Mutating a minibinder against a Campylobacterales phage tail protein

The starting design is a 93-residue helical minibinder that lays its first and fourth helices against a phage tail protein from Campylobacterales, possibly one domain of it. All structures and binding effects described here are computed, not measured.

Target: MKKITINGKEVTVREPKVRDMRAVAHHASEEDKEVHLIANLTGMSVDEIDDLSVQDYKKLQKELHDFLA

Starting design: SKEKVKMLMSAFIMVVSAELRELKALFPKYEKEYNILKKAKKNAKNTGNPKKLKKTVKKLVKKAKDKKFKKFLKSLLKFVKKFMKKLEKAKNQ

Backbone model:
């Protein structure tokens, strides 16, 4: 569990579980899977994520990267 | 466990896909290398084994002459190597 600043707010990013990956498996594109996974891990809506700056979205992507490394 | 290994592989493919999208955006003149990497990613997805992807990235690092492109590939190689260690640990649990 990691706390980071997104759009001036503190956001908690939960570690992915098997359930989280299963919940996004039906999306056709890897990009859609990623956005929905991040939504599930942060409690943000997809609309809120789609409205983020590229820089803030990259912060969320980095948390996924760091989980795997 | 089998479920954890599958979960890690799915997340890995997702992250590699994002890395390759960034590679294409930053280095559009290296479309051939992008397509080679995309094929290797598909192999890793289909087989559940990132070994061929690692070898492919390693070969492209050795060939790369552009400093920035080489640096991007080295970062990707490092990530794939670290992931493979995490994956092997998960297989043994």
């Amino acid at each position: 569990m990691k706390k980071i600043t997104i759009n001036g707010k503190e956001v908690t990013v939960r570690e992915p579980k098997v359930r989280d990956m299963r919940a996004v498996a039906h999306h056709a594109s890897e990009e859609d899977k990623e956005v929905h996974l991040i939504a599930n891990l942060t409690g943000m809506s997809v609309d809120e994520i789609d409205d983020l700056s590229v820089q803030d979205y990259k912060k969320l992507q980095k948390e996924l990267h760091d989980f795997l490394a | 466990s089998k479920e954890k290994v599958k979960m890690l592989m799915s997340a890995f493919i997702m992250v590699v896909s994002a890395e390759l999208r960034e590679l294409k955006a930053l280095f559009p003149k290296y479309e051939k290398e992008y397509n080679i990497l995309k094929k290797a990613k598909k192999n890793a997805k289909n087989t559940g084994n990132p070994k061929k992807l690692k070898k492919t990235v390693k070969k492209l690092v050795k060939k790369a002459k552009d400093k920035k492109f080489k640096k991007f590939l080295k970062s990707l190689l490092k990530f794939v190597k670290k992931f493979m260690k995490k994956l092997e640990k998960a297989k043994n649990q």

Binder helix 1 sets Met7, Leu8, Ala11 and Val15 against a hydrophobic patch formed by target Val18, Met21, Leu64, Phe67 and Leu68. Farther along, it reaches target Glu30, Glu34 and Lys58. Helix 4 covers the target's C-terminal end. Mutated residues are always the binder's, and each trial is compared with the current lead, initially the starting design.

Trial 1. Binder Glu3, early in helix 1, rests against target Val18. What does Glu3 to Thr do?

Result: The mutation is predicted to be harmless but no help, and is not kept. Threonine also touches Val18, suggesting that this contact needs no charge.

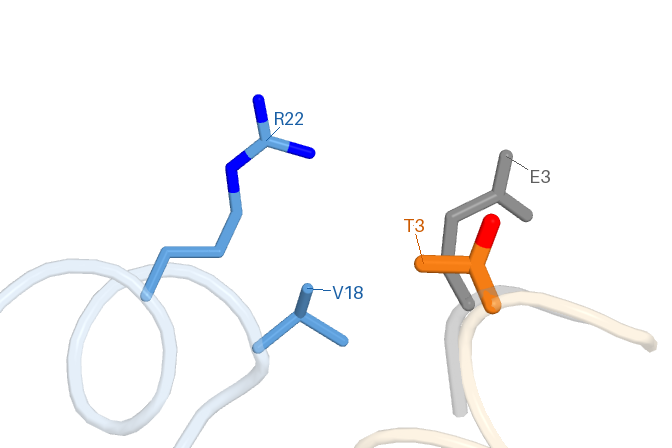
Glu3 to Thr near target Val18 and Arg22, with the old side chain gray, the new one orange and target residues blue. In every panel, a dashed line is a polar contact in that particular model; some don't hold up in repeat predictions, and the text doesn't count them.

Trial 2. Binder Ala18, in helix 1, only grazes target Glu34 and Gln61. What if Ala18 to Leu accompanies Glu3 to Arg, at the contact with target Val18?

Result: The pair underperforms badly in silico. Arg3 sits near the like-charged target Arg22, Leu18 presses against target Glu30, Glu31 and Glu34, and contacts with target Phe67 and Leu64 disappear. Repulsion, a greasy group among acids, or both could be responsible.

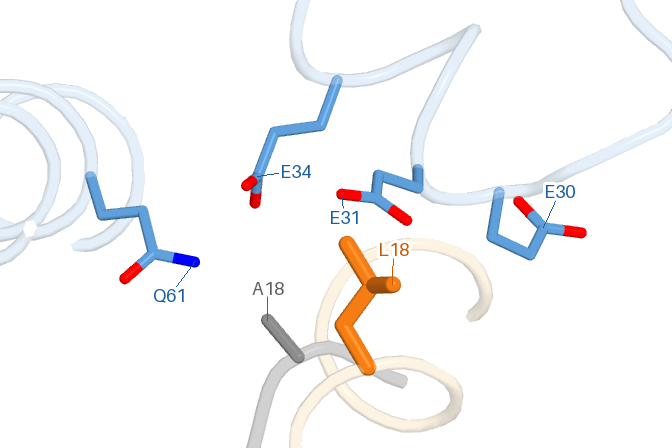
Ala18 to Leu with target Glu30, Glu31, Glu34 and Gln61.

Trial 3. In helix 1, Met7 touches target Val18, Met21 and Phe67, while Val15 touches target Leu64, His65 and Leu68. How do Met7 to Phe and Val15 to Trp fare?

Result: The modelled interface deteriorates severely, and the binder cannot be placed reliably. One or both rings may be too bulky.

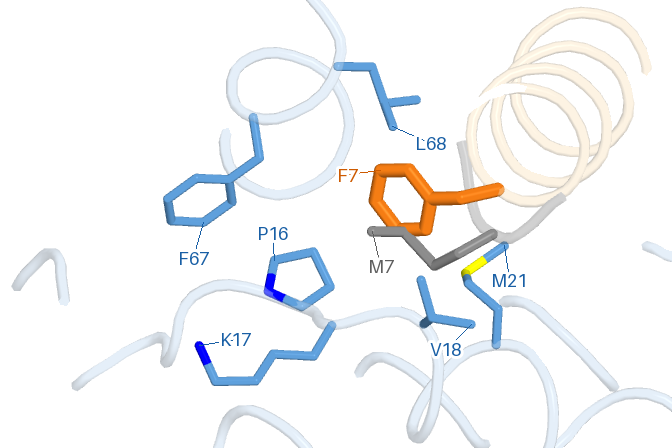
Met7 to Phe with target Val18, Met21, Phe67 and their neighbours.

Trial 4. Ile13, in helix 1, just brushes target Glu30. Does Ile13 to Met matter?

Result: The variant is predicted to bind much more weakly. Methionine brushes Glu30 too, so local contacts offer no explanation. Elsewhere, binder Met7 and Leu8 leave target Phe67, and binder Ala11 leaves target Met21, as though the start of helix 1 has slipped.

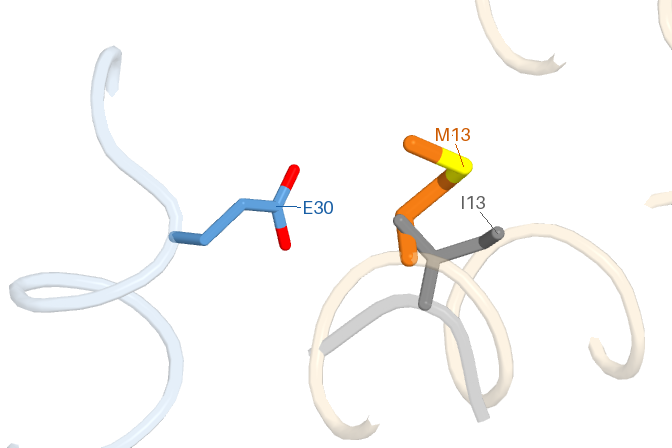
Ile13 to Met beside target Glu30.

Trial 5. Glu22, in helix 1, forms a salt bridge with target Lys58. What follows from Glu22 to Trp?

Result: It is predicted to be very harmful. Tryptophan lies against target Val54, Lys58 and Gln61, hydrogen bonding to Gln61, but helix 1 slips from Phe67 and Met21 again. The added surface apparently cannot replace the charge pair.

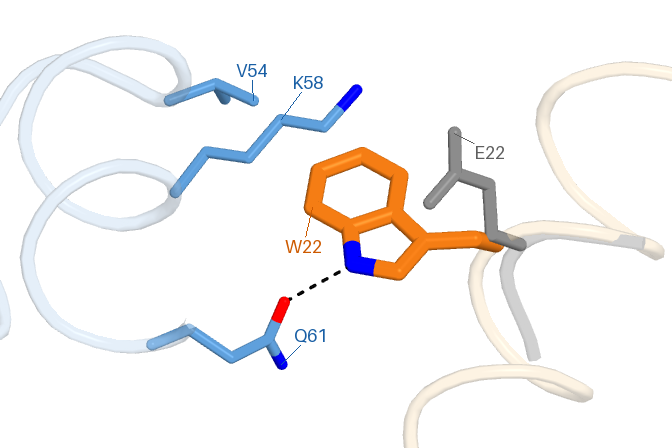
Glu22 to Trp with target Val54, Lys58 and Gln61.

Trial 6. Leu8, in helix 1, leans on target Phe67. What is the effect of Leu8 to Val?

Result: This variant underperforms in silico. Valine makes no lasting target contact, probably for lack of reach, and nearby binder Met7, Ala11 and Val15 each lose a hydrophobic partner.

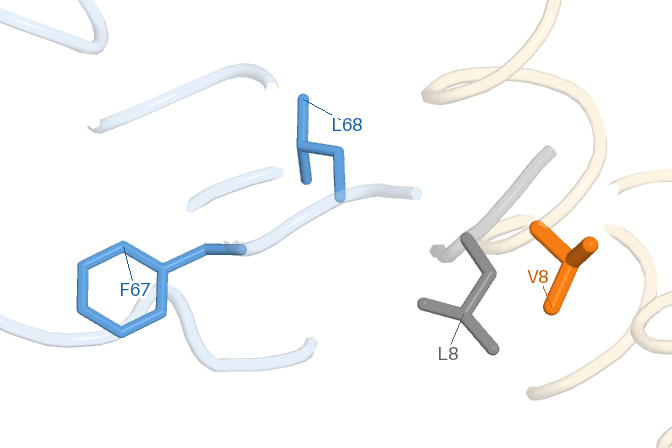
Leu8 to Val near target Phe67 and Leu68.

Trial 7. Val15 meets target Leu64, His65 and Leu68, and Ser17, also in helix 1, meets target Glu30. What about Val15 to Ile with Ser17 to Thr?

Result: Weaker binding is predicted. Thr17 keeps Glu30, but Ile15 loses Leu64, and the same slip appears. Either added carbon might disturb a close fit.

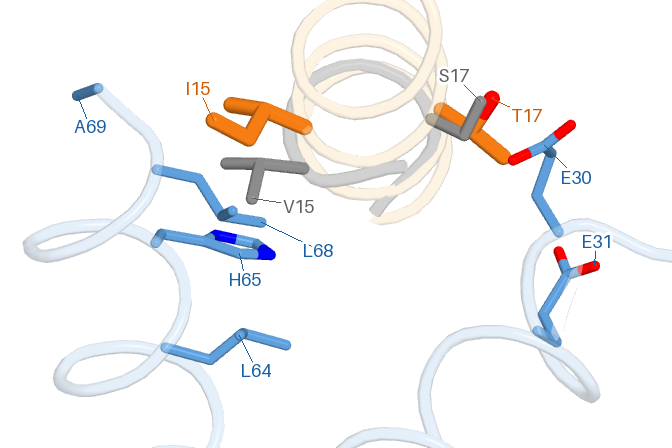
Val15 to Ile and Ser17 to Thr with target Glu30, Leu64, His65 and Leu68.

Trial 8. Binder Arg21, in helix 1, touches target Glu31 and forms a salt bridge with target Glu34. How does Arg21 to Thr perform?

Result: The modelled interface deteriorates sharply. Threonine holds neither partner, and helix 1 slips. This acidic patch seems to call for a long, positive side chain.

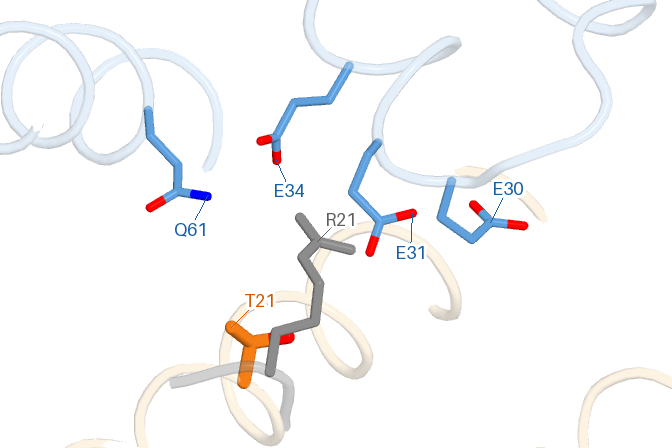
Arg21 to Thr with target Glu30, Glu31, Glu34 and Gln61.

Trial 9. In helix 1, Glu19 skims target His65 and Glu22 pairs with target Lys58. What comes of Glu19 to Gln with Glu22 to Asp?

Result: The pair outperforms the current lead in silico and is carried forward. Gln19 still skims His65 and Asp22 keeps the salt bridge, so the contacts do not explain the gain. Either shedding a negative charge or shortening the acid could contribute.

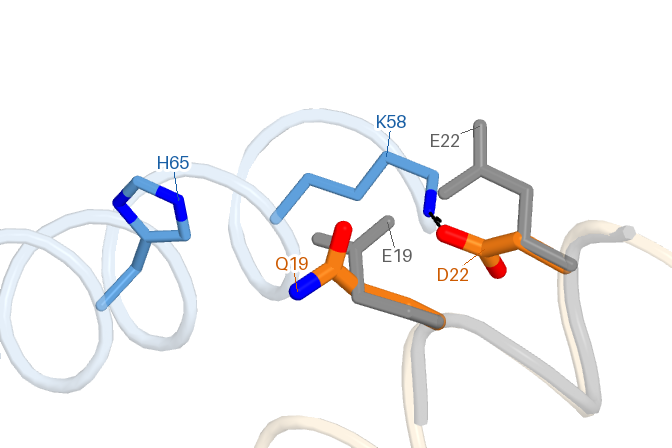
Glu22 to Asp and Glu19 to Gln with target Lys58 and His65.

Trial 10. Binder Leu8 touches target Phe67, and binder Arg21 engages target Glu31 and Glu34. What happens with Leu8 to Met and Arg21 to Gln?

Result: Much weaker binding is predicted. Neither new residue holds the target, and binder Met7, Val15 and Phe83 also lose contacts. Glutamine lacks arginine's charge, and methionine may lack leucine's fit, but their effects cannot be separated.

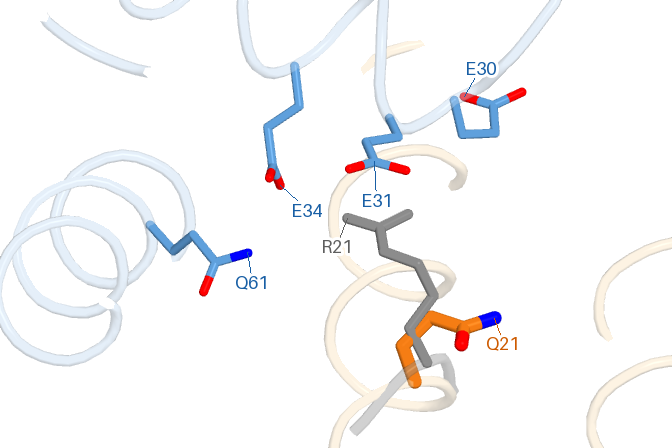
Arg21 to Gln with target Glu30, Glu31, Glu34 and Gln61.

Trial 11. Binder Ala18 lies just within reach of target Glu34 and Gln61, a helical turn from Arg21 and its salt bridge to Glu34. How do Ala18 to Tyr and Arg21 to Asn compare?

Result: They underperform greatly in silico, leaving no trustworthy binding arrangement. Crowding by tyrosine and loss of the positive charge are both plausible causes.

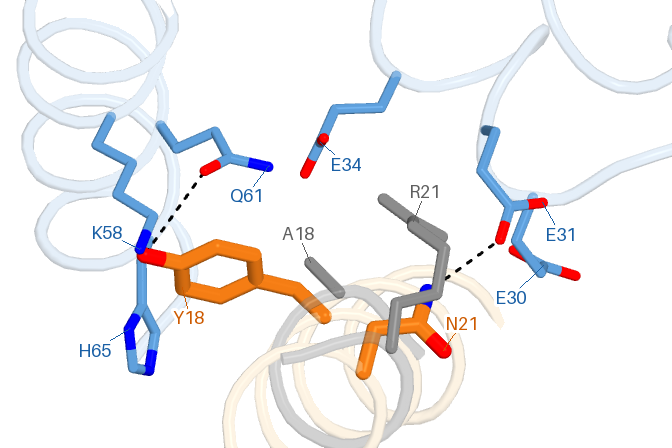
Ala18 to Tyr and Arg21 to Asn with target residues including Glu30, Glu31, Glu34 and Gln61.

Trial 12. Phe79, in helix 4, covers target His65, Leu68 and Ala69. What does Phe79 to Met change?

Result: The mutation is predicted to be highly harmful. Methionine settles against none of them, and helix 1 slips. A broad, rigid ring probably spans this surface better than a flexible chain.

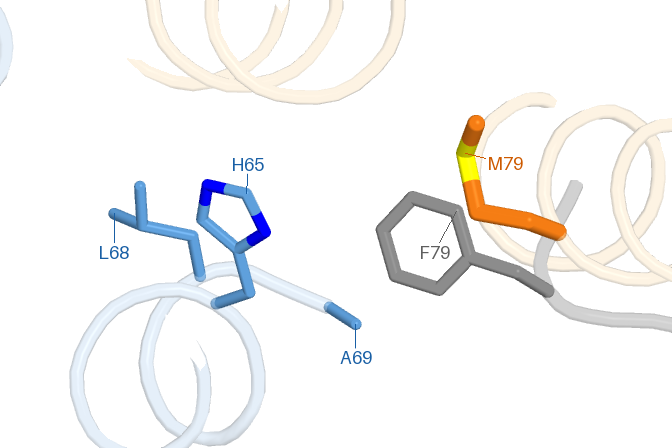
Phe79 to Met with target His65, Leu68 and Ala69.

Trial 13. Target Leu68 is lightly touched by Phe12 in helix 1 and more firmly by Phe83 in helix 4. What if Phe12 to Leu joins Phe83 to Lys?

Result: The modelled interface deteriorates greatly. Leu12 falls out of contact, while Lys83 hydrogen bonds to the Leu68 backbone and touches target Ala69. Helix 1 slips, possibly because one or both rings supported the packing around Leu68.

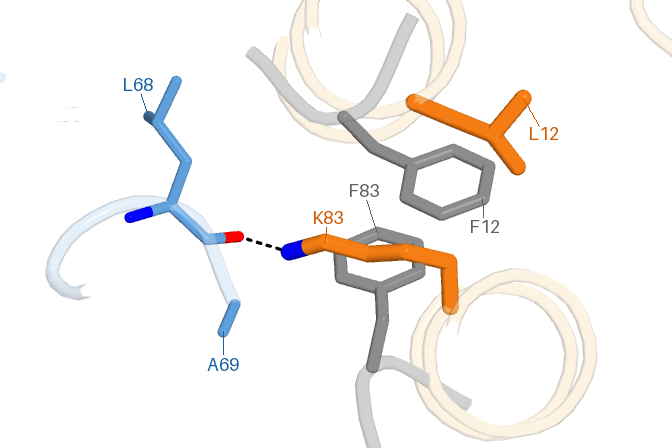
Phe83 to Lys and Phe12 to Leu with target Leu68 and Ala69.

Trial 14. Lys45, in helix 2, forms a salt bridge with target Glu30, close to the like-charged target Lys33. Lys86, in helix 4, hydrogen bonds to the backbone of target Phe67 and touches Leu68. How do Lys45 to Ser and Lys86 to Arg fare?

Result: Together they are predicted to bind far more weakly. Ser45 loses the target, and Arg86 bonds to the backbone of Leu68 and Ala69 instead. The missing salt bridge or the relocated bonds could be to blame.

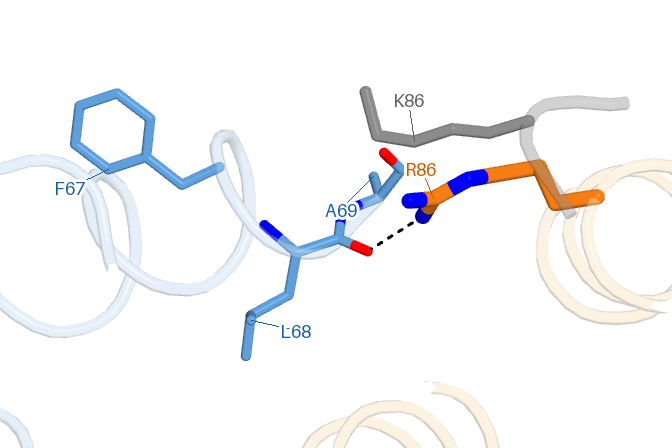
Lys86 to Arg with target Phe67, Leu68 and Ala69.

Trial 15. What does Lys86 to Ile do at the contact with target Leu68 and the Phe67 backbone?

Result: It underperforms heavily in silico. Isoleucine only grazes target Ala69, and helix 1 slips. Its side chain cannot hydrogen bond, which likely costs an anchor at the end of the target helix.

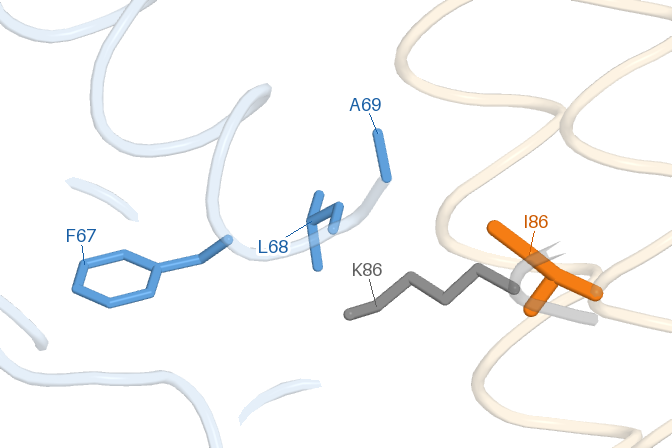
Lys86 to Ile with target Phe67, Leu68 and Ala69.

Trial 16. Binder Phe83 rests on target Leu68. What is the outcome of Phe83 to Leu?

Result: The predicted harm is large. Leucine has no stable target contact, and helix 1 slips. Hydrophobicity alone seems insufficient without the ring's size and shape.

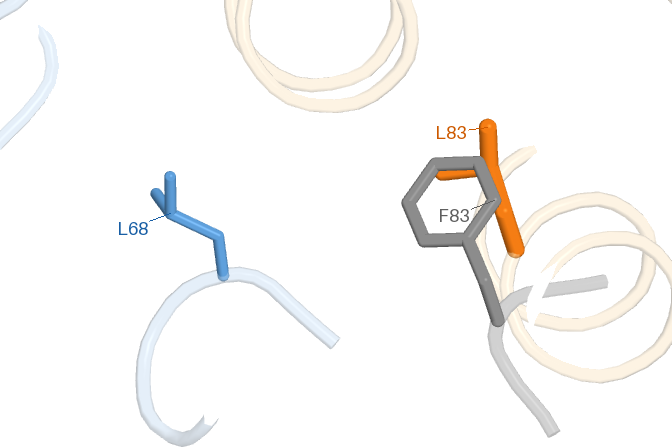
Phe83 to Leu beside target Leu68.

Trial 17. Met14, in helix 1, lies against target Lys33, Glu34 and Leu37. What does Met14 to Ile bring?

Result: The modelled interface improves, and the mutation is kept. Isoleucine retains Lys33 and Glu34 but gives up Leu37, so the contacts do not readily explain the gain. A less flexible side chain may cost less to fix in place.

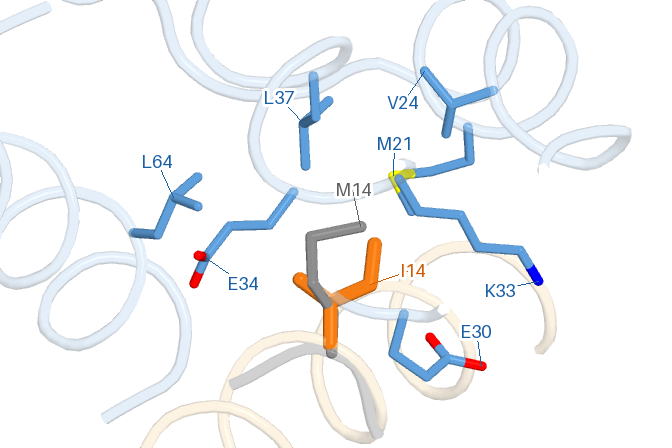
Met14 to Ile with nearby target residues including Lys33, Glu34 and Leu37.

The best design combines Met14 to Ile, Glu19 to Gln and Glu22 to Asp. It outperforms the starting design in silico, and its interface is modelled with confidence.

Final design: SKEKVKMLMSAFIIVVSAQLRDLKALFPKYEKEYNILKKAKKNAKNTGNPKKLKKTVKKLVKKAKDKKFKKFLKSLLKFVKKFMKKLEKAKNQ

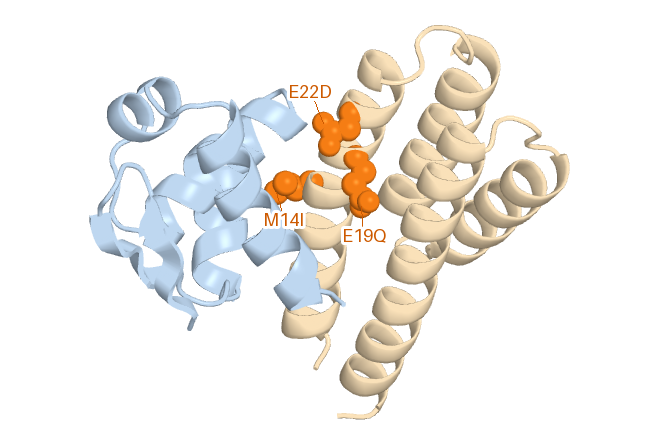
The final complex, with the target pale blue, the binder pale orange and the mutated side chains as orange spheres.

For this target, the predictions favor closely fitted hydrophobic residues, binder Met7, Leu8, Ala11 and Val15, on the patch running from target Met21 to Phe67 and Leu68. They favor aromatic rings at binder positions 79 and 83 over Leu68, lysine at 86 to bond with the Phe67 backbone, and isoleucine at 14. Around this core they favor complementary charges: binder Arg21 for target Glu34, binder Asp22 (tested only with Gln19) for target Lys58 and, less certainly, binder Lys45 for target Glu30.

The predictions argue against giving up those rings or salt bridges and against replacing Leu8 or Ile13. On evidence from paired mutations only, they also discourage added bulk at binder positions 7, 15 and 18 and arginine at position 3. New contacts elsewhere seem a poor trade when helix 1 loses its hold on target Phe67 and Met21.